The starting design was a nanobody (VHH) set against a tail assembly chaperone, or possibly one domain of it, with all three of its binding loops resting on a largely helical surface.

Target sequence: MKITVTLSNSEPIEVETTNPDRVRWDMTAAKHNWPKFTDAPFLGLTFLAWAALRRTGGYDGTWEQFSETDCLDIEADDPEAGEVEPDPTQSGLRLD

Starting nanobody: EVQLVESGGGVVQPGGSLRLSCAASAFVFQAYGMSWVRQAPGKGPEWVSSIFGSRGRTLYADSVKGRFTISRDNSKNTLYLQMNSLRPEDTALYYCARDDSFFSKPSFDYSSQGTLVTVSS

A model of the two together, with the target as the first chain:
Amino acid sequence: MKITVTLSNSEPIEVETTNPDRVRWDMTAAKHNWPKFTDAPFLGLTFLAWAALRRTGGYDGTWEQFSETDCLDIEADDPEAGEVEPDPTQSGLRLD
Amino acid sequence: EVQLVESGGGVVQPGGSLRLSCAASAFVFQAYGMSWVRQAPGKGPEWVSSIFGSRGRTLYADSVKGRFTISRDNSKNTLYLQMNSLRPEDTALYYCARDDSFFSKPSFDYSSQGTLVTVSS
């Protein structure tokens, strides 16, 4: 999946996510009790972009700095990657 | 499994220098910040230095600023600590730790066993 990231005071950066980025998301989301990706797609996409940029050397800042300040916008090149509709396989863990 | 293995410890006189190395494996080294931590005999752990990414943003404890230099070589999956102007109070077990780079303050999820540095006259 390719993500276009708009950073403060720079040209947009394109980054491709890989399976290590997705695993890092799963472990991080579990550690912090974050919502599932399908319930918080901007959180998930922003994290995947950050993790991929850290891995490729395109960004050296913390998640906190990236998510709160430096990442002005994200856009995935596959619209289905950001869908918010519940996945039936995930419905059993919803806490409402 | 994540492994961190340090080396380069030893005995050195006050004013001397030493370079520690920490070899990392089984994770994407460049994606994580790295830190050095030391533990003197009979004391708790003391954070020494951190390096956050491929561009080398660094932080140091006040006790080591100007004397120690943290660096990394991402092509070799290796973290370094250059220790200059060593003092007897720098005597400790030094180990490296992986920082998840989540917050500005270091947060460690894996660490090495440690290498002993002894500074004595």
């Amino acid at each position: 999946m390719k993500i276009t990231v708009t950073l403060s005071n720079s040209e947009p950066i394109e980054v491709e996510t890989t399976n290590p980025d997705r695993v890092r998301w799963d472990m991080t989301a579990a550690k912090h009790n974050w919502p599932k990706f399908t319930d918080a797609p901007f959180l998930g996409l922003t994290f995947l972009a950050w993790a991929a940029l850290r891995r490729t050397g395109g960004y050296d800042g913390t998640w906190e700095q990236f998510s709160e300040t430096d990442c002005l916008d994200i856009e995935a090149d596959d619209p289905e990657a950001g869908e918010v509709e519940p996945d039936p396989t995930q419905s059993g863990l919803r806490l409402d | 499994e994540v492994q961190l293995v340090e080396s380069g410890g030893g005995v050195v006189q006050p004013g001397g220098s030493l370079r520690l190395s920490c070899a990392a494996s089984a994770f994407v080294f460049q994606a994580y910040g790295m830190s050095w931590v030391r533990q003197a005999p009979g004391k708790g752990p003391e954070w020494v230095s951190s390096i956050f990414g491929s561009r080398g943003r660094t932080l140091y404890a006040d006790s080591v600023k100007g004397r120690f230099t943290i660096s990394r070589d991402n092509s070799k999956n290796t973290l370094y600590l250059q220790m200059n102007s060593l003092r007897p109070e720098d005597t400790a077990l030094y180990y490296c730790a992986r920082d998840d780079s989540f917050f500005s303050k270091p947060s460690f999820d894996y660490s090495s066993q440690g290498t002993l540095v002894t500074v004595s006259s």

Every structure and outcome here was computed, and none came from a binding experiment. Residues are numbered sequentially along each chain, not by an antibody scheme.

In the binder's first loop, Val28, Gln30, Ala31 and Tyr32 lay over target Pro20, Arg24 and Arg55. In the second, the binder's own Arg55 reached target Asp60. The third loop ran from Asp100, paired with target Lys31, through Ser101 and Phe102, which made backbone hydrogen bonds with target Trp63 and Glu64. Each mutant was compared with the reference, meaning the best design up to that point.

The first mutant combined Val28Pro and Phe102Met, and the modelled interface improved greatly. Val28 had rested on target Pro20 and Arg55, whereas proline lay against Pro20, Val23 and Arg24. Met102 gave up the ring's contact with target His32, kept Thr28, Trp34 and Trp63, and added Trp50 and a backbone hydrogen bond with Trp63. Binder Phe27, Gln30 and Ala31 also gained packing. A flexible nonpolar chain may have fitted among the tryptophans better than a rigid ring, though neither swap was tested alone. This mutant became the reference.

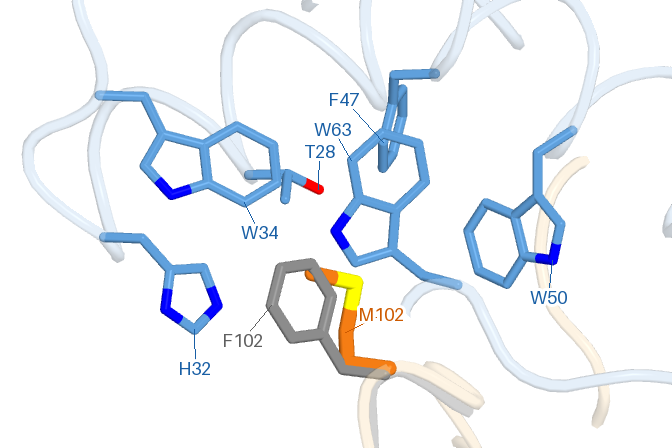
Phe102Met, with the old side chain in gray, the new one in orange, and target Thr28, His32, Trp34, Phe47, Trp50 and Trp63 in blue. In every panel, a dashed line is a polar contact in that particular model; a bond that most other predictions lack is treated as absent in the text.

With Asp109Phe, the modelled interface deteriorated sharply. The aspartate had formed a salt bridge with target Lys31, and phenylalanine found no lasting partner. New contacts appeared elsewhere, but binder Ala31 lost its hydrogen bond to target Arg24 and binder Ser101 left target Trp50. Removing the charge may have shifted the fit well beyond the swapped residue.

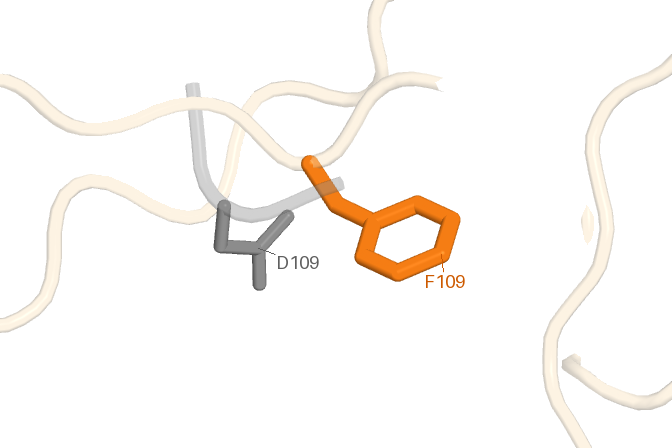
Asp109Phe, with the old binder laid onto the new pose and no target residue near enough to draw.

Gly53Ala and Asp100Ser together made the modelled interface much worse. Ala53 leaned on target Arg55, which glycine had only grazed. Ser100 kept the backbone hydrogen bond to target Arg24 but could not replace the salt bridge with Lys31, and binder Pro28 and Ala31 both stopped packing against Arg24. Either the missing charge or a side chain at binder position 53 could have been responsible.

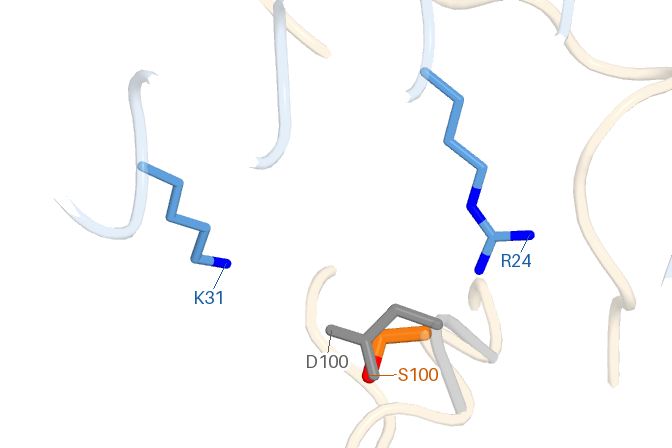
Asp100Ser beside target Arg24 and Lys31.

The next mutant carried Ala31Glu and Ser101Leu, and its modelled interface deteriorated severely. Glu31 gained a salt bridge with target Arg55 and a hydrogen bond to the backbone of Asp21, but brought its negative charge close to that aspartate's. Leu101 lay against target Trp50 and Arg54 without the serine's hydrogen bond to Arg54. Charge repulsion and the lost polar contact were both plausible costs.

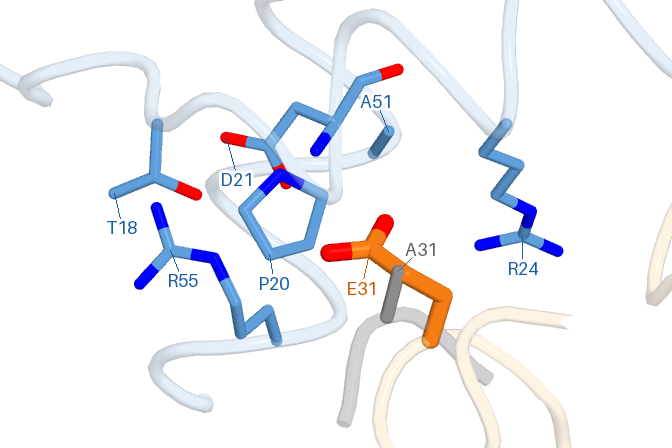
Ala31Glu among target residues including Pro20, Asp21, Arg24 and Arg55.

Ala31Gly with Phe52Ser also caused the modelled interface to deteriorate, though less steeply. Gly31 kept the backbone hydrogen bond to target Arg24, but without a methyl group it no longer packed against Pro20 and Arg24. Phe52 had rested on target Arg54, while serine only brushed Asp60. Both swaps removed packing, and their shares of the loss could not be separated.

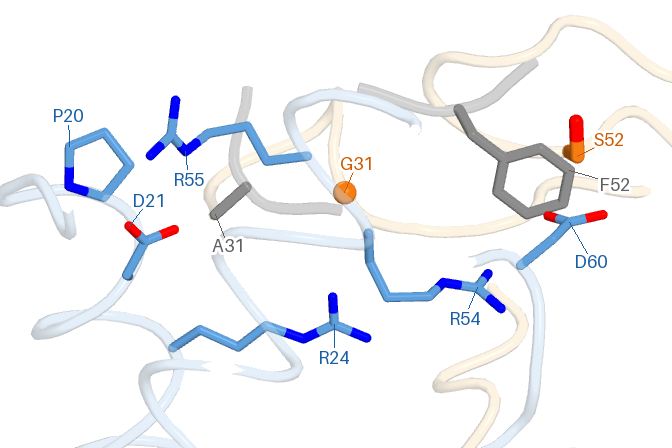
Ala31Gly and Phe52Ser with target Pro20, Asp21, Arg24, Arg54, Arg55 and Asp60.

The binder swap Arg55Leu left the modelled interface essentially unchanged. Leucine lay against target Thr56 just as arginine had, which suggested that this contact did not need a charge. The reference kept its arginine.

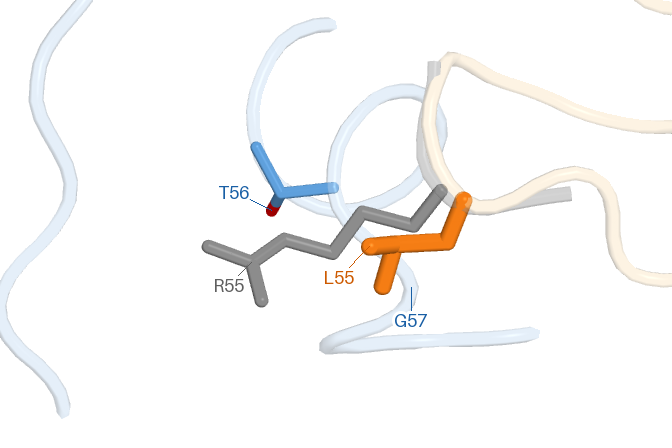
Binder Arg55Leu next to target Thr56 and Gly57.

On its own, Ala31Tyr brought a large deterioration in the modelled interface. Alanine had been tucked against target Pro20 and Arg24, its backbone bonded to the latter, and with tyrosine the binder could not be placed reliably. There were thus no new contacts to interpret, but a space suited to a methyl group was probably too tight for an aromatic ring.

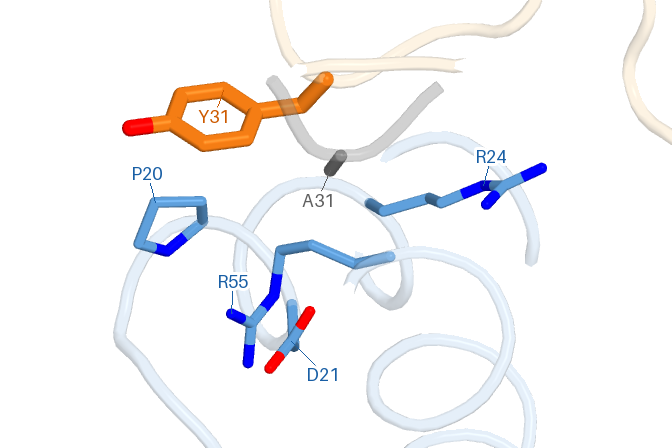
Ala31Tyr with target Pro20, Asp21, Arg24 and Arg55.

When Phe103Leu and Ser104Leu were made together, the modelled interface deteriorated markedly. The Phe103 ring had covered target His32 and Glu64, whereas leucine only skimmed Thr62 and Glu64. Leu104, like the serine before it, made only glancing contact. Binder Met102 and Lys105 also lost hydrogen bonds to the backbone of target Trp63 and Asp60, respectively, so the third loop seemed to have loosened.

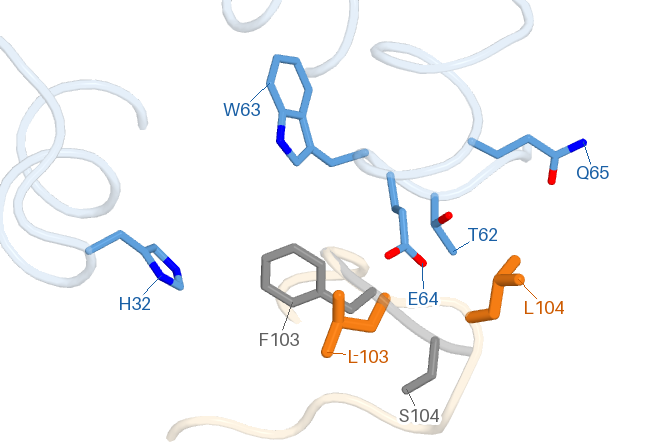
Phe103Leu and Ser104Leu with target His32, Thr62, Trp63, Glu64 and Gln65.

Pairing Gln30Ser with Phe52Thr improved the modelled interface. Both new side chains touched the target only lightly, giving up the packing of Gln30 on target Pro20 and of Phe52 on target Arg54. The gains came next door: binder Gly53 formed a backbone hydrogen bond with target Arg55, and binder Ser54 added a hydrogen bond and packing to the same residue. The smaller side chains may have let the second loop settle closer, although the earlier mutant containing Phe52Ser showed that shrinking this position was no guarantee. Both swaps joined Pro28 and Met102 in the reference.

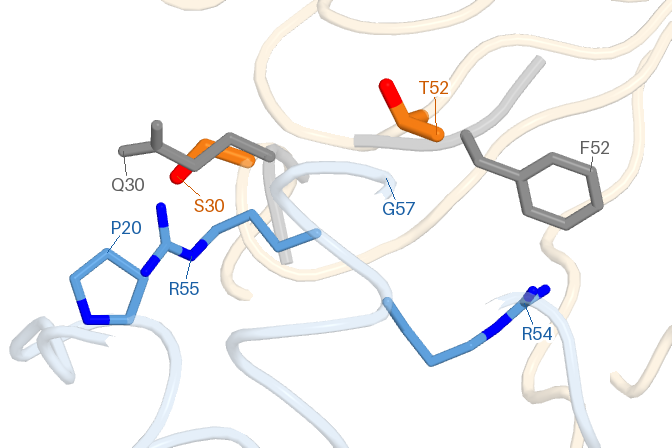
Gln30Ser and Phe52Thr with target Pro20, Arg54, Arg55 and Gly57.

With Gly33Trp, the modelled interface improved again. Glycine had made no stable contact, while tryptophan lay against target Arg54 and hydrogen-bonded to its backbone. An indole offers both a broad face for an arginine side chain and an NH for a carbonyl, and it may have replaced the packing once supplied by binder Phe52. Trp33 was carried forward.

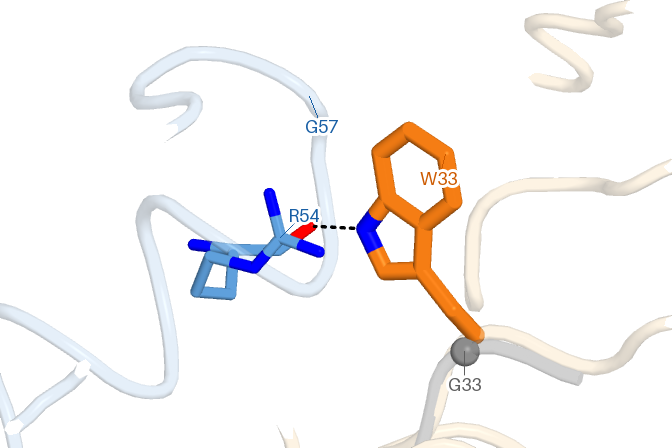
Gly33Trp beside target Arg54 and Gly57.

Tyr32Trp made no appreciable difference to the modelled interface. The larger ring rested on target Arg24 as tyrosine had, while binder Pro28 lost its contact with that arginine. Either aromatic residue seemed able to serve here, and the reference retained tyrosine.

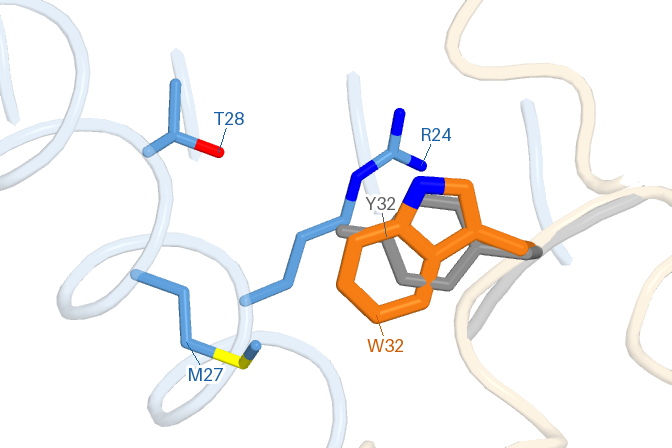
Tyr32Trp with target Arg24, Met27 and Thr28.

In the mutant with Tyr32Phe and Asp109Ala, the modelled interface deteriorated. Phe32 preserved the packing on target Arg24. Asp109 was only just in touch with target Lys31 in this reference, and alanine had no steady partner. Elsewhere, gains such as a salt bridge from binder Asp99 to target Arg54 came with lost hydrogen bonds from binder Ser54 and Lys105. The contacts did not clearly explain the result, though both mutants lacking Asp109 had fared poorly.

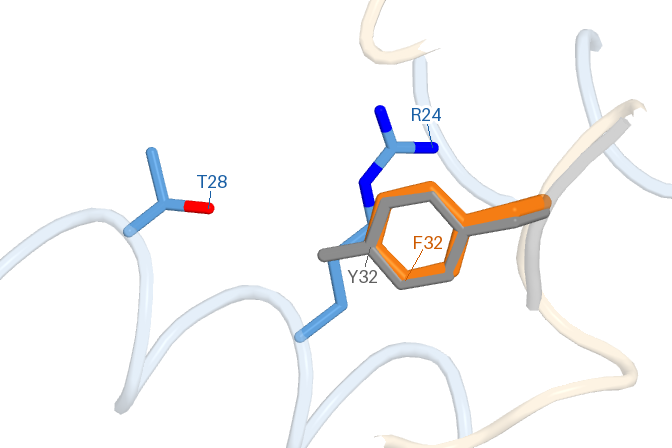
Tyr32Phe next to target Arg24 and Thr28.

Combining Tyr32Asn with Ser101Ala led to a steep deterioration of the modelled interface. Asparagine scarcely reached target Arg24, where the ring had packed. Ala101 held on to target Trp50 and the backbone of Trp63 but, lacking a hydroxyl, lost the hydrogen bond to Arg54. Binder Lys105 also came away from target Asp60 and Gly61. The ring, the hydroxyl or both may have mattered.

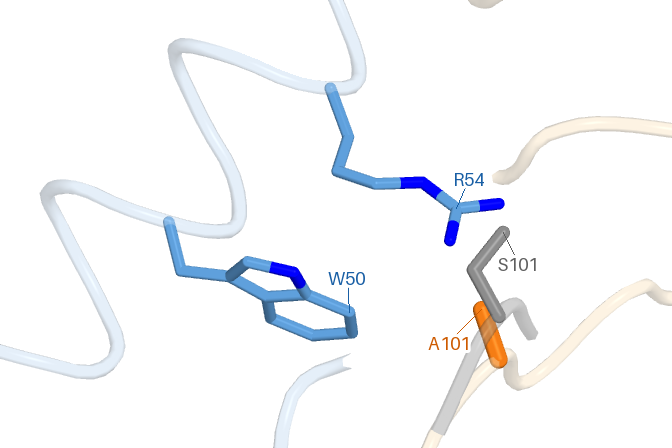
Ser101Ala beside target Trp50 and Arg54.

Asp100Trp and Met102Ser were tried together, and the modelled interface deteriorated heavily. In the reference, the Asp100 backbone bonded to target Arg24, and Met102 sat among target Thr28, Trp34, Phe47, Trp50 and Trp63. The mutant gave no trustworthy arrangement of the two chains. Serine would probably leave that aromatic pocket unfilled, and a tryptophan next door might crowd the loop.

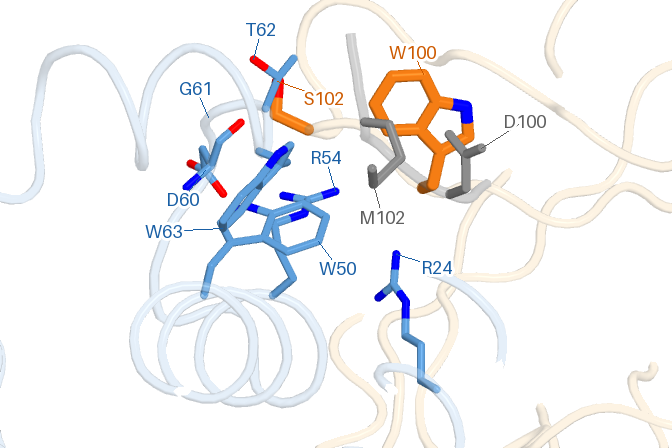
Met102Ser and Asp100Trp laid onto the earlier design's pose, with target residues including Arg24, Trp50, Arg54 and Trp63.

The single swap Gly53Asp left the modelled interface far worse. Aspartate kept glycine's backbone hydrogen bond with target Arg55 and even added packing and a salt bridge there. However, binder Ser54 lost a hydrogen bond to that arginine, binder Arg55 left target Thr56, and binder Arg57 lost its bond to the backbone of target Gly57. The loop may need glycine's small size or backbone freedom, a reading that also fitted the mutant containing Gly53Ala.

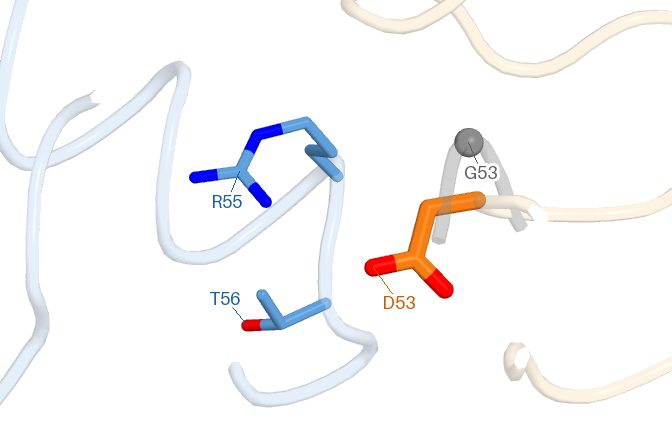
Gly53Asp with target Arg55 and Thr56.

Under Pro28His and Ser101Phe, the modelled interface deteriorated greatly. Proline had fitted against target Pro20, Val23 and Arg24, and serine against target Trp50 and Arg54, but the mutant's placement was too uncertain to read. Both swaps put bulky rings where compact residues had sat, so crowding was a reasonable guess.

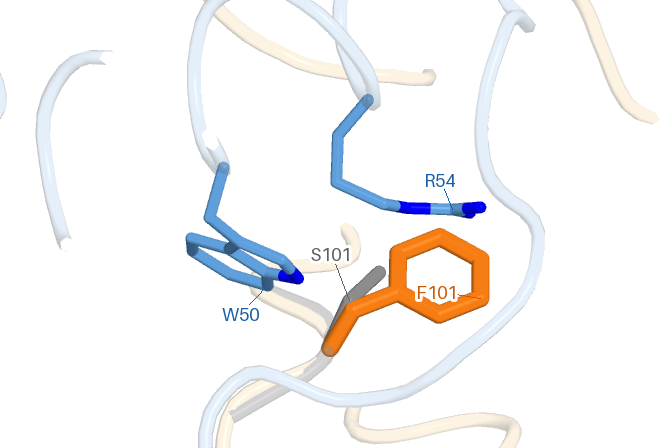
Ser101Phe next to target Trp50 and Arg54.

The best design overall was the reference established by Gly33Trp, which also carried Val28Pro, Gln30Ser, Phe52Thr and Phe102Met. Its interface was predicted with confidence and was greatly improved over that of the start.

Final nanobody: EVQLVESGGGVVQPGGSLRLSCAASAFPFSAYWMSWVRQAPGKGPEWVSSITGSRGRTLYADSVKGRFTISRDNSKNTLYLQMNSLRPEDTALYYCARDDSMFSKPSFDYSSQGTLVTVSS

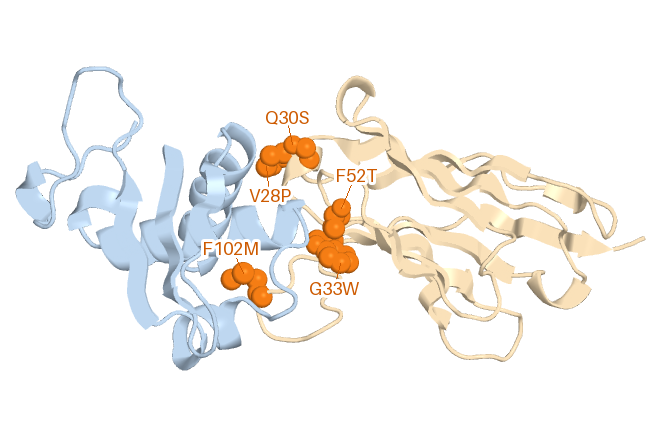
The whole final complex, with the target in pale blue, the binder in pale orange, and the side chains that differ from the start as orange spheres.

Against this target, the predictions favored a binder that held three neighboring patches. Around target Pro20, Val23 and Arg24, they favored compact nonpolar residues, binder Pro28 and Ala31, beside an aromatic ring at position 32. Along target Arg54 to Gly57, they favored binder Trp33 and a second loop lying close enough for backbone hydrogen bonds, with Thr52, Gly53 and Ser54. Binder position 55 accepted either arginine or leucine. At the target's aromatic pocket, the preferred third loop had a small hydroxyl side chain at 101, flexible, nonpolar methionine at 102 and phenylalanine at 103, with the aspartates at 100 and 109 retained. Several of these preferences rested on paired swaps and were therefore less certain.

The predictions disfavored bulky or acidic residues at binder position 31, side chains at 53, and mutants that gave up Ser101, the nonpolar packing at 102 and 103, or either of those aspartates. A new salt bridge was not enough when it came with the loss of the surrounding hydrogen bonds and packing.